# Fitting a nanobody to the loops of a ferredoxin

A site built largely from loops poses an awkward chemical problem: charged side chains, exposed backbone and greasy patches lie close together, and a binder has to satisfy each without disturbing its neighbors. This one belongs to a ferredoxin from Alteromonadaceae, and the binder is a 121-residue nanobody.

Target sequence: MKHKVKIEPAGLEFEAEEFDSILEAAEKAGIDFPYRCRQGVCTACVCINKNGGKVSYGDMPPVITPDEEEKGYTFCCIGHALSDLVLYHPNIEK

Starting nanobody: QVQLVESGGGLVQAGGSLRLSCAASGFTGRIIDMAWYRQAPGKEREWVAAINWELDLTRYADSVKGRFTISRDNAKNTVYLQMNSLKPEDTAVYYCNVLGRDRSQGIPEYWGQGTQVTVSA

Structure prediction before any mutation:
């Protein structure tokens, strides 16, 4: 199953298979996507989910406070798209 | 030329506190996040804490949660690590690391030279 991921404000789009993390899908599309740990414990891969799209972390969810969850913080290195997504990240550019 | 200058290391007794600073200069782009790593003799370098520059989001290694606090001064491009309740196991060289965004180099990673922290029993 493929989903469309759009990155604002740059306007980049790429497709993400459900079996790939958002980060892996971006890399397959040739997009420079920031990361450090790839394990959901650091801050480098975090985007803001803007459209209420569905993201799954499977059996290894990141530690997210209720306030962070309400803000839409999404750990893209371990998160998998289950719907079309609109994500905010000011440092991801074409 | 990107430069990272760490300061604030030293010798302290167990239970004590230190505050590390890392000033970043020479960027032509933006800071994505800044992080602290540490390396004890004979061990691999390990991540300690990070702060996402845009979101002001912080995260910590389990071994330092509740004792260390990362913070930033955006006007000075400076990150701090407040280290409280120090233990001998915290003895290491502490390194500042910056993940930047640069149009010509993508997402470059930069390291400081390190500052020694020694915690005596």
């Amino acid at each position: 199953m493929k989903h469309k991921v759009k990155i604002e404000p740059a306007g980049l789009e790429f497709e993400a298979e459900e079996f790939d993390s958002i980060l892996e899908a971006a890399e397959k599309a040739g997009i420079d996507f920031p990361y450090r740990c790839r394990q959901g414990v650091c801050t480098a891969c975090v985007c803001i989910n803007k459209n209420g799209g569905k993201v799954s972390y499977g059996d290894m969810p990141p530690v997210i406070t209720p306030d962070e969850e309400e803000k839409g913080y999404t750990f893209c290195c371990i998160g998998h798209a289950l719907s079309d997504l609109v994500l905010y990240h000011p440092n991801i550019e074409k | 030329q990107v430069q990272l200058v760490e300061s604030g290391g030293g010798l302290v007794q167990a239970g004590g506190s230190l505050r590390l600073s890392c000033a970043a200069s020479g960027f032509t782009g933006r800071i994505i996040d800044m992080a602290w790593y540490r390396q004890a003799p004979g061990k691999e370098r390990e991540w300690v804490a990070a702060i996402n520059w845009e979101l002001d989001l912080t995260r910590y290694a389990d071994s330092v949660k509740g004792r260390f606090t990362i913070s930033r001064d955006n006007a000075k491009n400076t990150v701090y690590l407040q280290m409280n309740s120090l233990k001998p196991e915290d003895t290491a060289v502490y390194y500042c690391n910056v993940l930047g965004r640069d149009r010509s180099q993508g997402i470059p990673e930069y390291w400081g030279q390190g500052t020694q922290v020694t915690v005596s029993a």

All structures and binding outcomes here come from computation, and none is measured. Residues are numbered sequentially along each chain, with no antibody numbering scheme. Every change is to the nanobody, and each variant is compared with the parent, the best design up to that point.

## L99D/R101S

Problem: What happens when L99D/R101S puts two short polar side chains into CDR3, the third binding loop?

Solution: The variant is less likely to bind, by the model. In the parent, L99 rests against target R36, while R101 forms a salt bridge with target D32 and a hydrogen bond to the backbone of target N91. The variant has no reliable predicted placement, so its contacts cannot be read. The starting design stays.

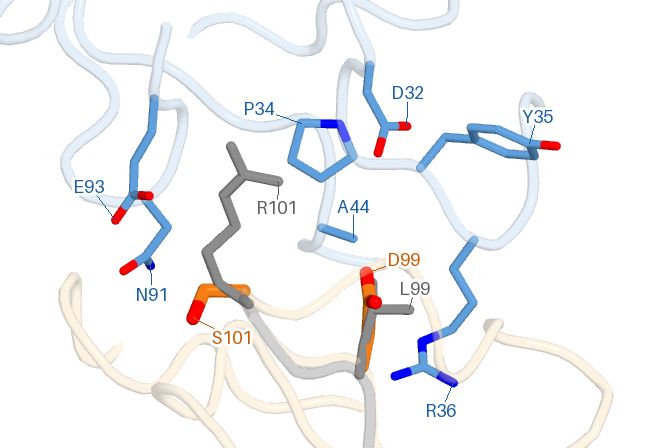
L99D/R101S near target D32, R36 and N91, with old side chains gray, new ones orange and target residues blue. Here and below, any dashes link polar atoms that lie close in one sampled model; the text counts only contacts that most of the models share.

## N52L/L55F

Problem: How does a more hydrophobic CDR2, made by N52L/L55F, fare?

Solution: Binding becomes more likely, by the model. L52 gives up asparagine's hydrogen bonds to target T43 but packs against both T43 and V46. F55 leaves target V46, keeps I48 and Y73, and reaches Y88 and P90. Together they appear to cover a nonpolar surface more fully, though neither is tested alone. Both are carried forward.

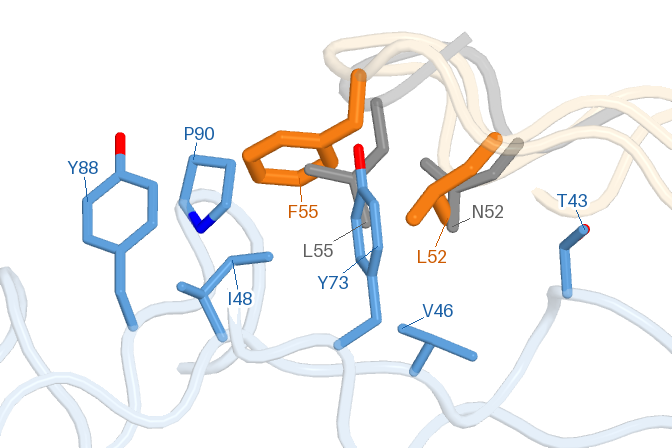
N52L/L55F with target T43, V46, I48, Y73, Y88 and P90.

## R30G

Problem: What does removing a CDR1 side chain with R30G do?

Solution: The predicted chance of binding is about the same. Arginine lies against target N91, whereas glycine only grazes it, and binder I32 picks up target H89. The arginine seems dispensable here, but with no gain the parent is retained.

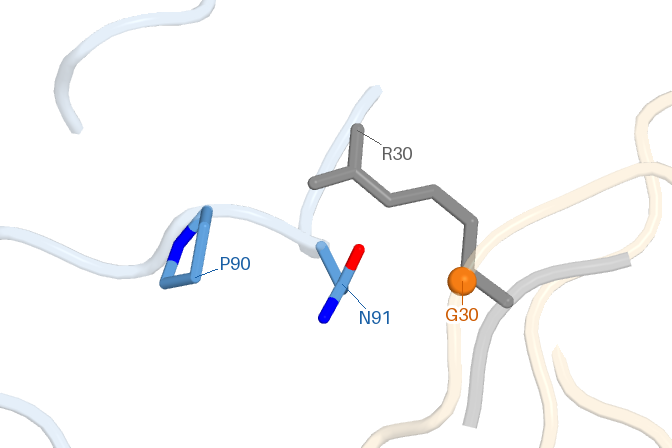
R30G beside target P90 and N91.

## A35I/I107F

Problem: How does the interface take the extra bulk of A35I/I107F, in CDR1 and CDR3?

Solution: The model rates this variant less likely to bind. I35 presses on target R36, which alanine hardly reaches, and F107 covers the same target D32, F33 and P34 as isoleucine. Meanwhile, binder Y37 loses its hydrogen bond to R36, and binder I32 and W47 lose packing on target P34 and C42. The bulk may displace its neighbors, and the pair is dropped.

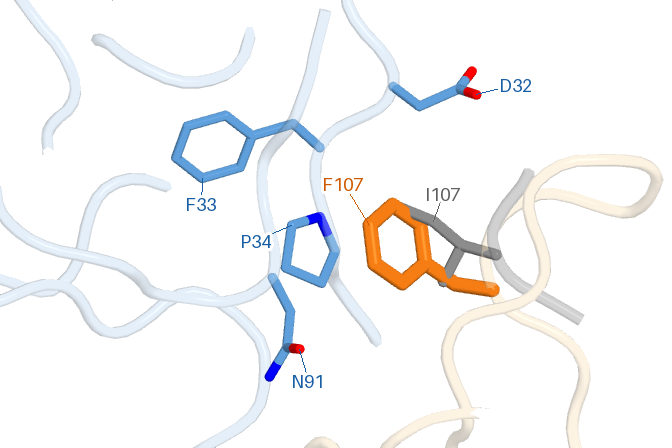
I107F with target D32, F33, P34 and N91.

## L99Y

Problem: What comes of placing an aromatic ring in CDR3 with L99Y?

Solution: Predicted binding is far less likely. Leucine touches target P34 and R36; tyrosine adds Y35 and A44, plus a hydrogen bond to the Y35 backbone. Binder A50 slips off target T43, but the contacts do not explain so large a drop. A longer list of contacts need not mean a better design, and L99 stays.

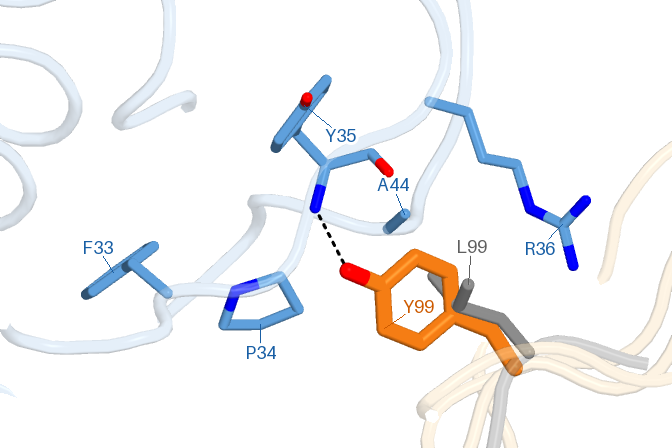
L99Y among target P34, Y35, R36 and A44.

## R30Y/A50L

Problem: What is the effect of R30Y in CDR1 together with A50L in CDR2?

Solution: By the model, the pair is much less likely to bind. Y30 packs on target N91 just as arginine does. A50 sits against target T43, yet the larger L50 merely brushes R36, C42 and T43. Binder D33 also loses its hydrogen bonds to target T43 and A44, suggesting a disturbed polar network. Neither change is kept.

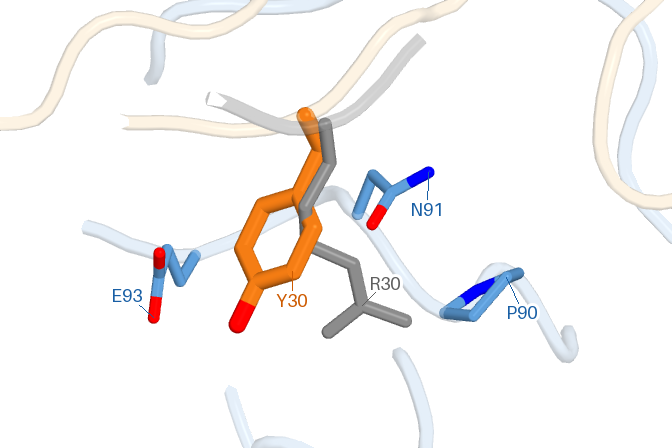
R30Y near target P90, N91 and E93.

## R30M/L52V

Problem: Where does R30M/L52V, with an uncharged side chain in CDR1 and a shorter one in CDR2, leave the design?

Solution: It is less likely to bind, according to the model. M30 preserves the contact with target N91. V52 still touches target T43 but falls short of V46, which binder F55 now contacts, and binder D33 loses its hydrogen bond to the target A44 backbone. Leucine's reach may matter, although the two changes cannot be separated. The parent stands.

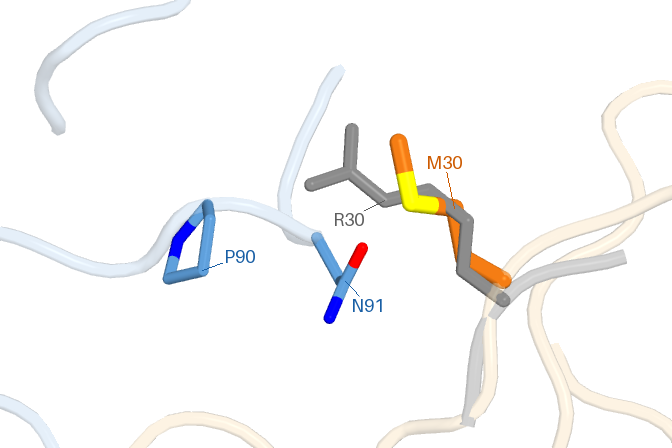
R30M next to target P90 and N91.

## L57F

Problem: What follows when L57F swaps a CDR2 leucine for a ring?

Solution: This variant is more likely to bind, by the model. Phenylalanine keeps all of leucine's contacts, with target T43, V46, E68 and Y73, and adds F75. The broad ring probably suits this partly aromatic patch, extending the packing without sacrificing any. The gain belongs to this single change, and F57 joins the parent.

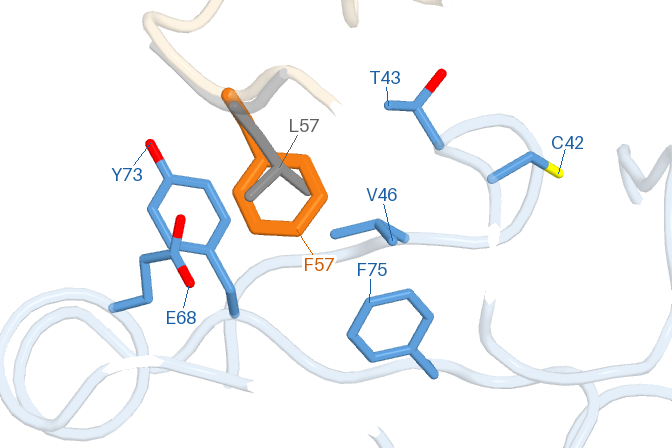
L57F with target T43, V46, E68, Y73 and F75.

## D33Y/A50P

Problem: How do a CDR1 tyrosine and a CDR2 proline, D33Y/A50P, affect the design?

Solution: The computed likelihood of binding falls sharply. D33 makes a salt bridge with target R36 and hydrogen bonds to T43 and the A44 backbone; Y33 only packs against R36 and A44. P50 adds target C42 to alanine's T43 contact, while binder R59 loses target V41 and C42. Packing seems a poor substitute for the aspartate's bonds, though proline may share the blame. Both are discarded.

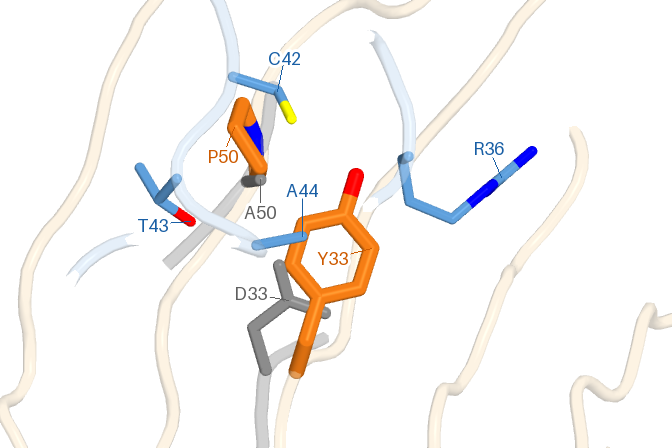
D33Y/A50P with target R36, C42, T43 and A44.

## R30K/W53R

Problem: What does R30K/W53R, with lysine in CDR1 and arginine in CDR2, bring?

Solution: The model finds the variant more likely to bind. K30 still packs on target N91 and E93, but trades arginine's N91 hydrogen bond and E93 salt bridge for a hydrogen bond to the P90 backbone. R53 skims target N91, where tryptophan has no stable contact. Binder I32 and E54 gain contacts with N91, while binder R101 loses backbone bonds to target E93 and K94. A closer fit around N91 may explain the gain, and both changes enter the parent.

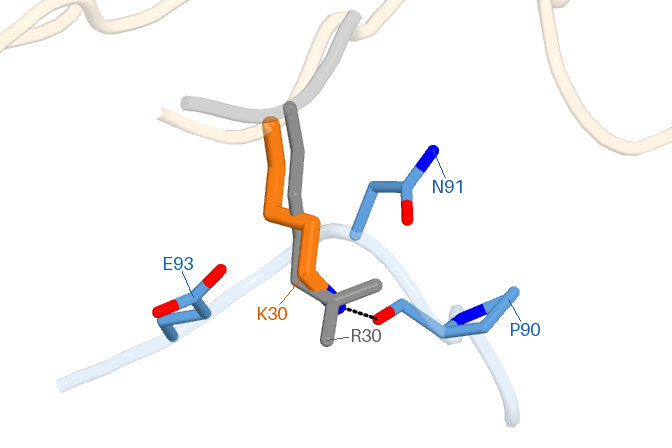
R30K beside target P90, N91 and E93.

## K30S/L52S

Problem: How do serines in CDR1 and CDR2, K30S/L52S, compare with the longer side chains?

Solution: They leave the nanobody less likely to bind, by the model. S30 hydrogen-bonds to target N91 but loses P90 and E93. S52 scarcely reaches target T43 and misses V46. New backbone hydrogen bonds appear elsewhere as others vanish. As with valine, a shorter residue 52 accompanies a decline, again alongside a change at 30. The parent is unchanged.

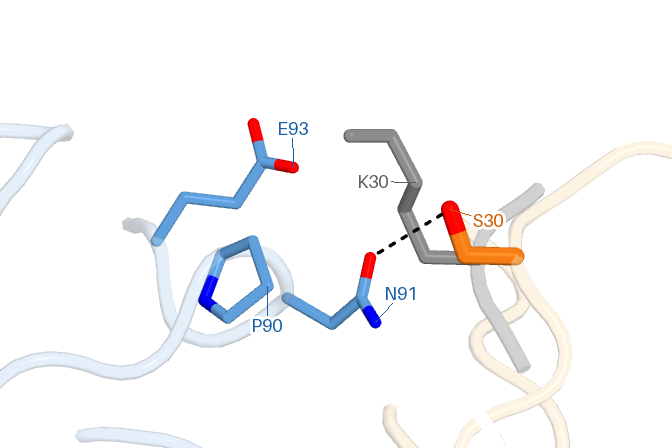
K30S near target P90, N91 and E93.

## D33K/A50S

Problem: What happens when D33K/A50S reverses a CDR1 charge and adds a CDR2 hydroxyl?

Solution: Binding is far less likely, by the model. K33 replaces aspartate's bonds to target R36, T43 and A44 with a hydrogen bond to the C42 backbone. S50 loses alanine's contact with T43, and binder W47 comes away from C42. A positive charge near R36 is plausibly unfavorable, although serine's share is unknown. The pair is set aside.

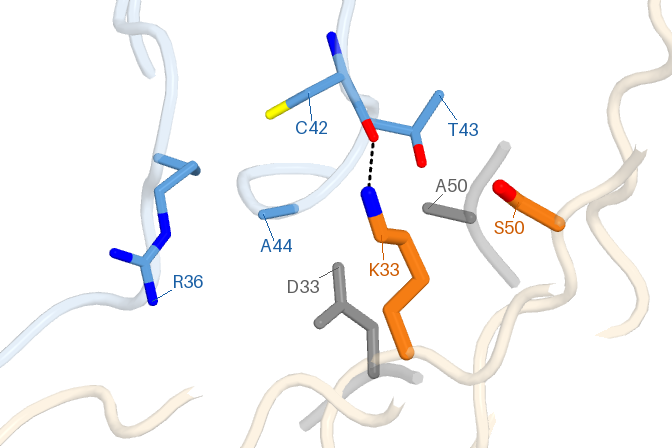
D33K/A50S with target R36, C42, T43 and A44.

## D33E/E109D

Problem: What if D33E/E109D lengthens an acid in CDR1 and shortens one in CDR3?

Solution: The model makes this variant much less likely to bind. Both acids keep their salt bridges with target R36, and E33 retains the bonds to T43 and A44. Farther away, binder K30 loses target E93, and binder I32 and E54 lose packing and a hydrogen bond, respectively, with target N91. The local contacts do not explain the drop, but side-chain length may matter as well as charge. The original acids stay.

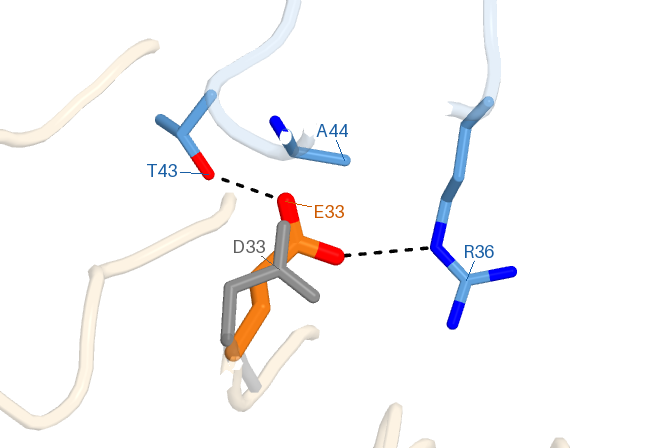
D33E with target R36, T43 and A44.

## L99Y/I107P

Problem: How does tyrosine fare alongside a CDR3 proline in L99Y/I107P?

Solution: The combination is less likely to bind, by the model. Y99 again spreads across target P34, Y35, R36 and A44. P107 abandons isoleucine's packing on target D32, F33 and P34, and binder G106 loses its backbone hydrogen bond to D32. This stretch of CDR3 appears to loosen, and the variant is passed over.

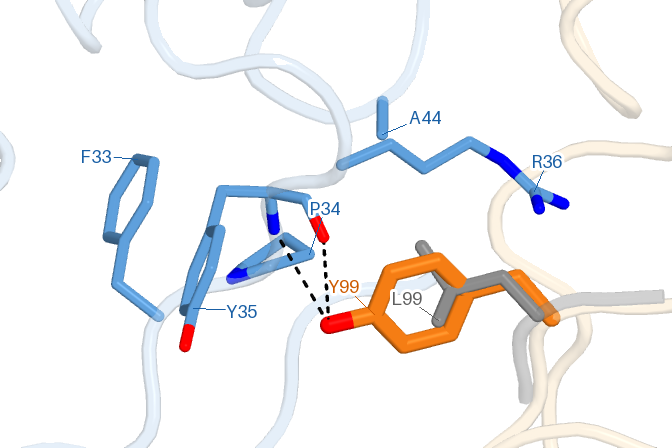
L99Y with target P34, Y35, R36 and A44.

## I31P/I107H

Problem: What results from I31P in CDR1 combined with I107H in CDR3?

Solution: The modelled chance of binding goes down. P31 keeps the backbone hydrogen bond to target N91. H107 retains the packing on target D32, F33 and P34 and adds a hydrogen bond to the D32 backbone, while binder K30 loses target E93. These modest shifts offer no clear explanation, and both isoleucines remain.

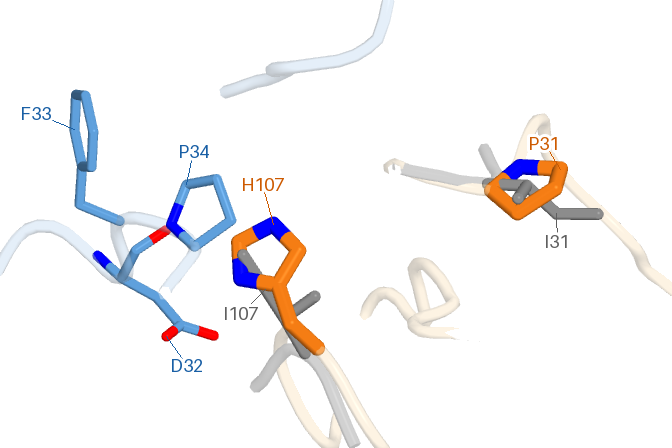
I31P/I107H with target D32, F33 and P34.

## M34Y/V98L

Problem: What do the larger side chains of M34Y/V98L, in CDR1 and CDR3, do?

Solution: The variant is about as likely to bind as the parent, by the model. Both positions only graze target R36, before and after. Binder R101 gains backbone bonds to target E93 and K94, while binder G106 loses its bond to target D32. These positions seem peripheral to the interface, and the changes are not adopted.

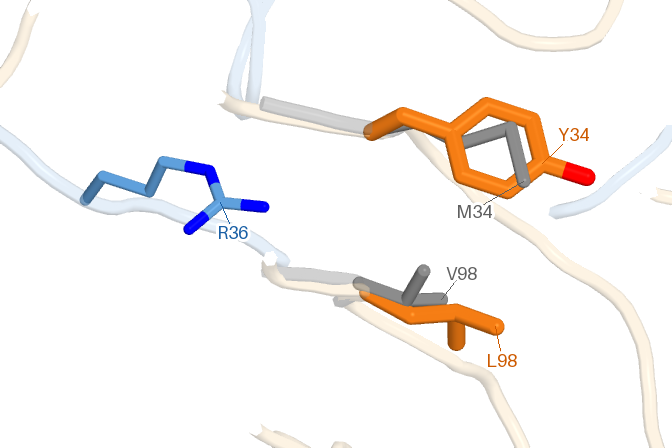
M34Y/V98L near target R36.

## I107L/E109V

Problem: How does CDR3 respond to I107L/E109V, which swaps one isomer for another and removes a charge?

Solution: The predicted likelihood of binding is essentially unchanged. L107 covers target D32, F33 and P34 as isoleucine does. V109 gives up the salt bridge with target R36, and binder R101 and G106 gain and lose the same hydrogen bonds as in the previous variant. That salt bridge therefore looks expendable in this setting. The parent is kept.

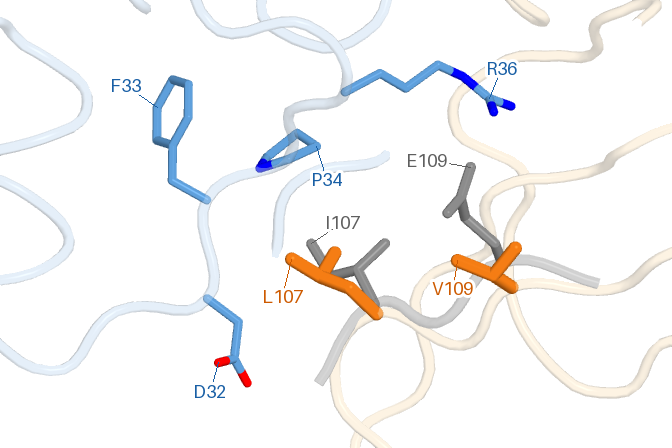
I107L/E109V with target D32, F33, P34 and R36.

## What this target wants

The best design carries R30K/N52L/W53R/L55F/L57F. By the model, it is far more likely to bind than the starting nanobody, and its interface is predicted with confidence.

Final nanobody: QVQLVESGGGLVQAGGSLRLSCAASGFTGKIIDMAWYRQAPGKEREWVAAILREFDFTRYADSVKGRFTISRDNAKNTVYLQMNSLKPEDTAVYYCNVLGRDRSQGIPEYWGQGTQVTVSA

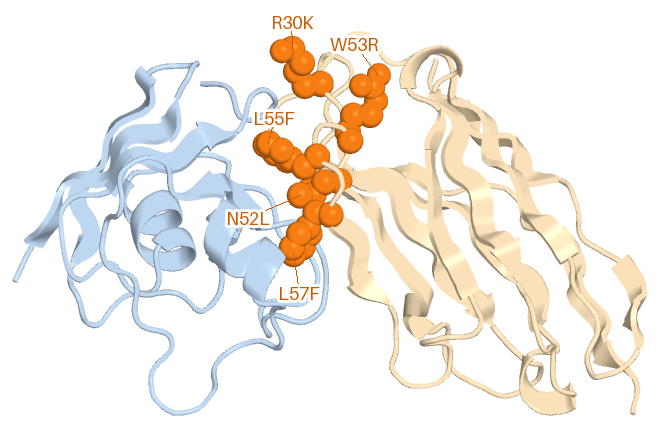
The whole final complex, with the target pale blue, the binder pale orange and side chains that differ from the start as orange spheres.

The predictions favor a hydrophobic CDR2: leucine at 52 against target T43 and V46, phenylalanine at 55 against target I48, Y73, Y88 and P90, and phenylalanine at 57 reaching target F75. Only the last is supported by a single change. Beside them, binder R59, never varied, pairs with target E68.

Around target R36, they favor a short acid at binder 33, which also bonds to target T43 and A44, along with a small alanine at 50 and leucine at 99. Binder Y37 and N97 supply further hydrogen bonds to R36, while the acid at 109 appears optional. Position 107 suits isoleucine or leucine against target D32, F33 and P34. Near target N91, K30 and R53 are favored as a pair, though position 30 also tolerates glycine.

The clearest thing to avoid is tyrosine at 99. The predictions also disfavor variants that replace D33 or A50, shorten L52, or put a ring at 107, with the caution that each of those comes with a second change.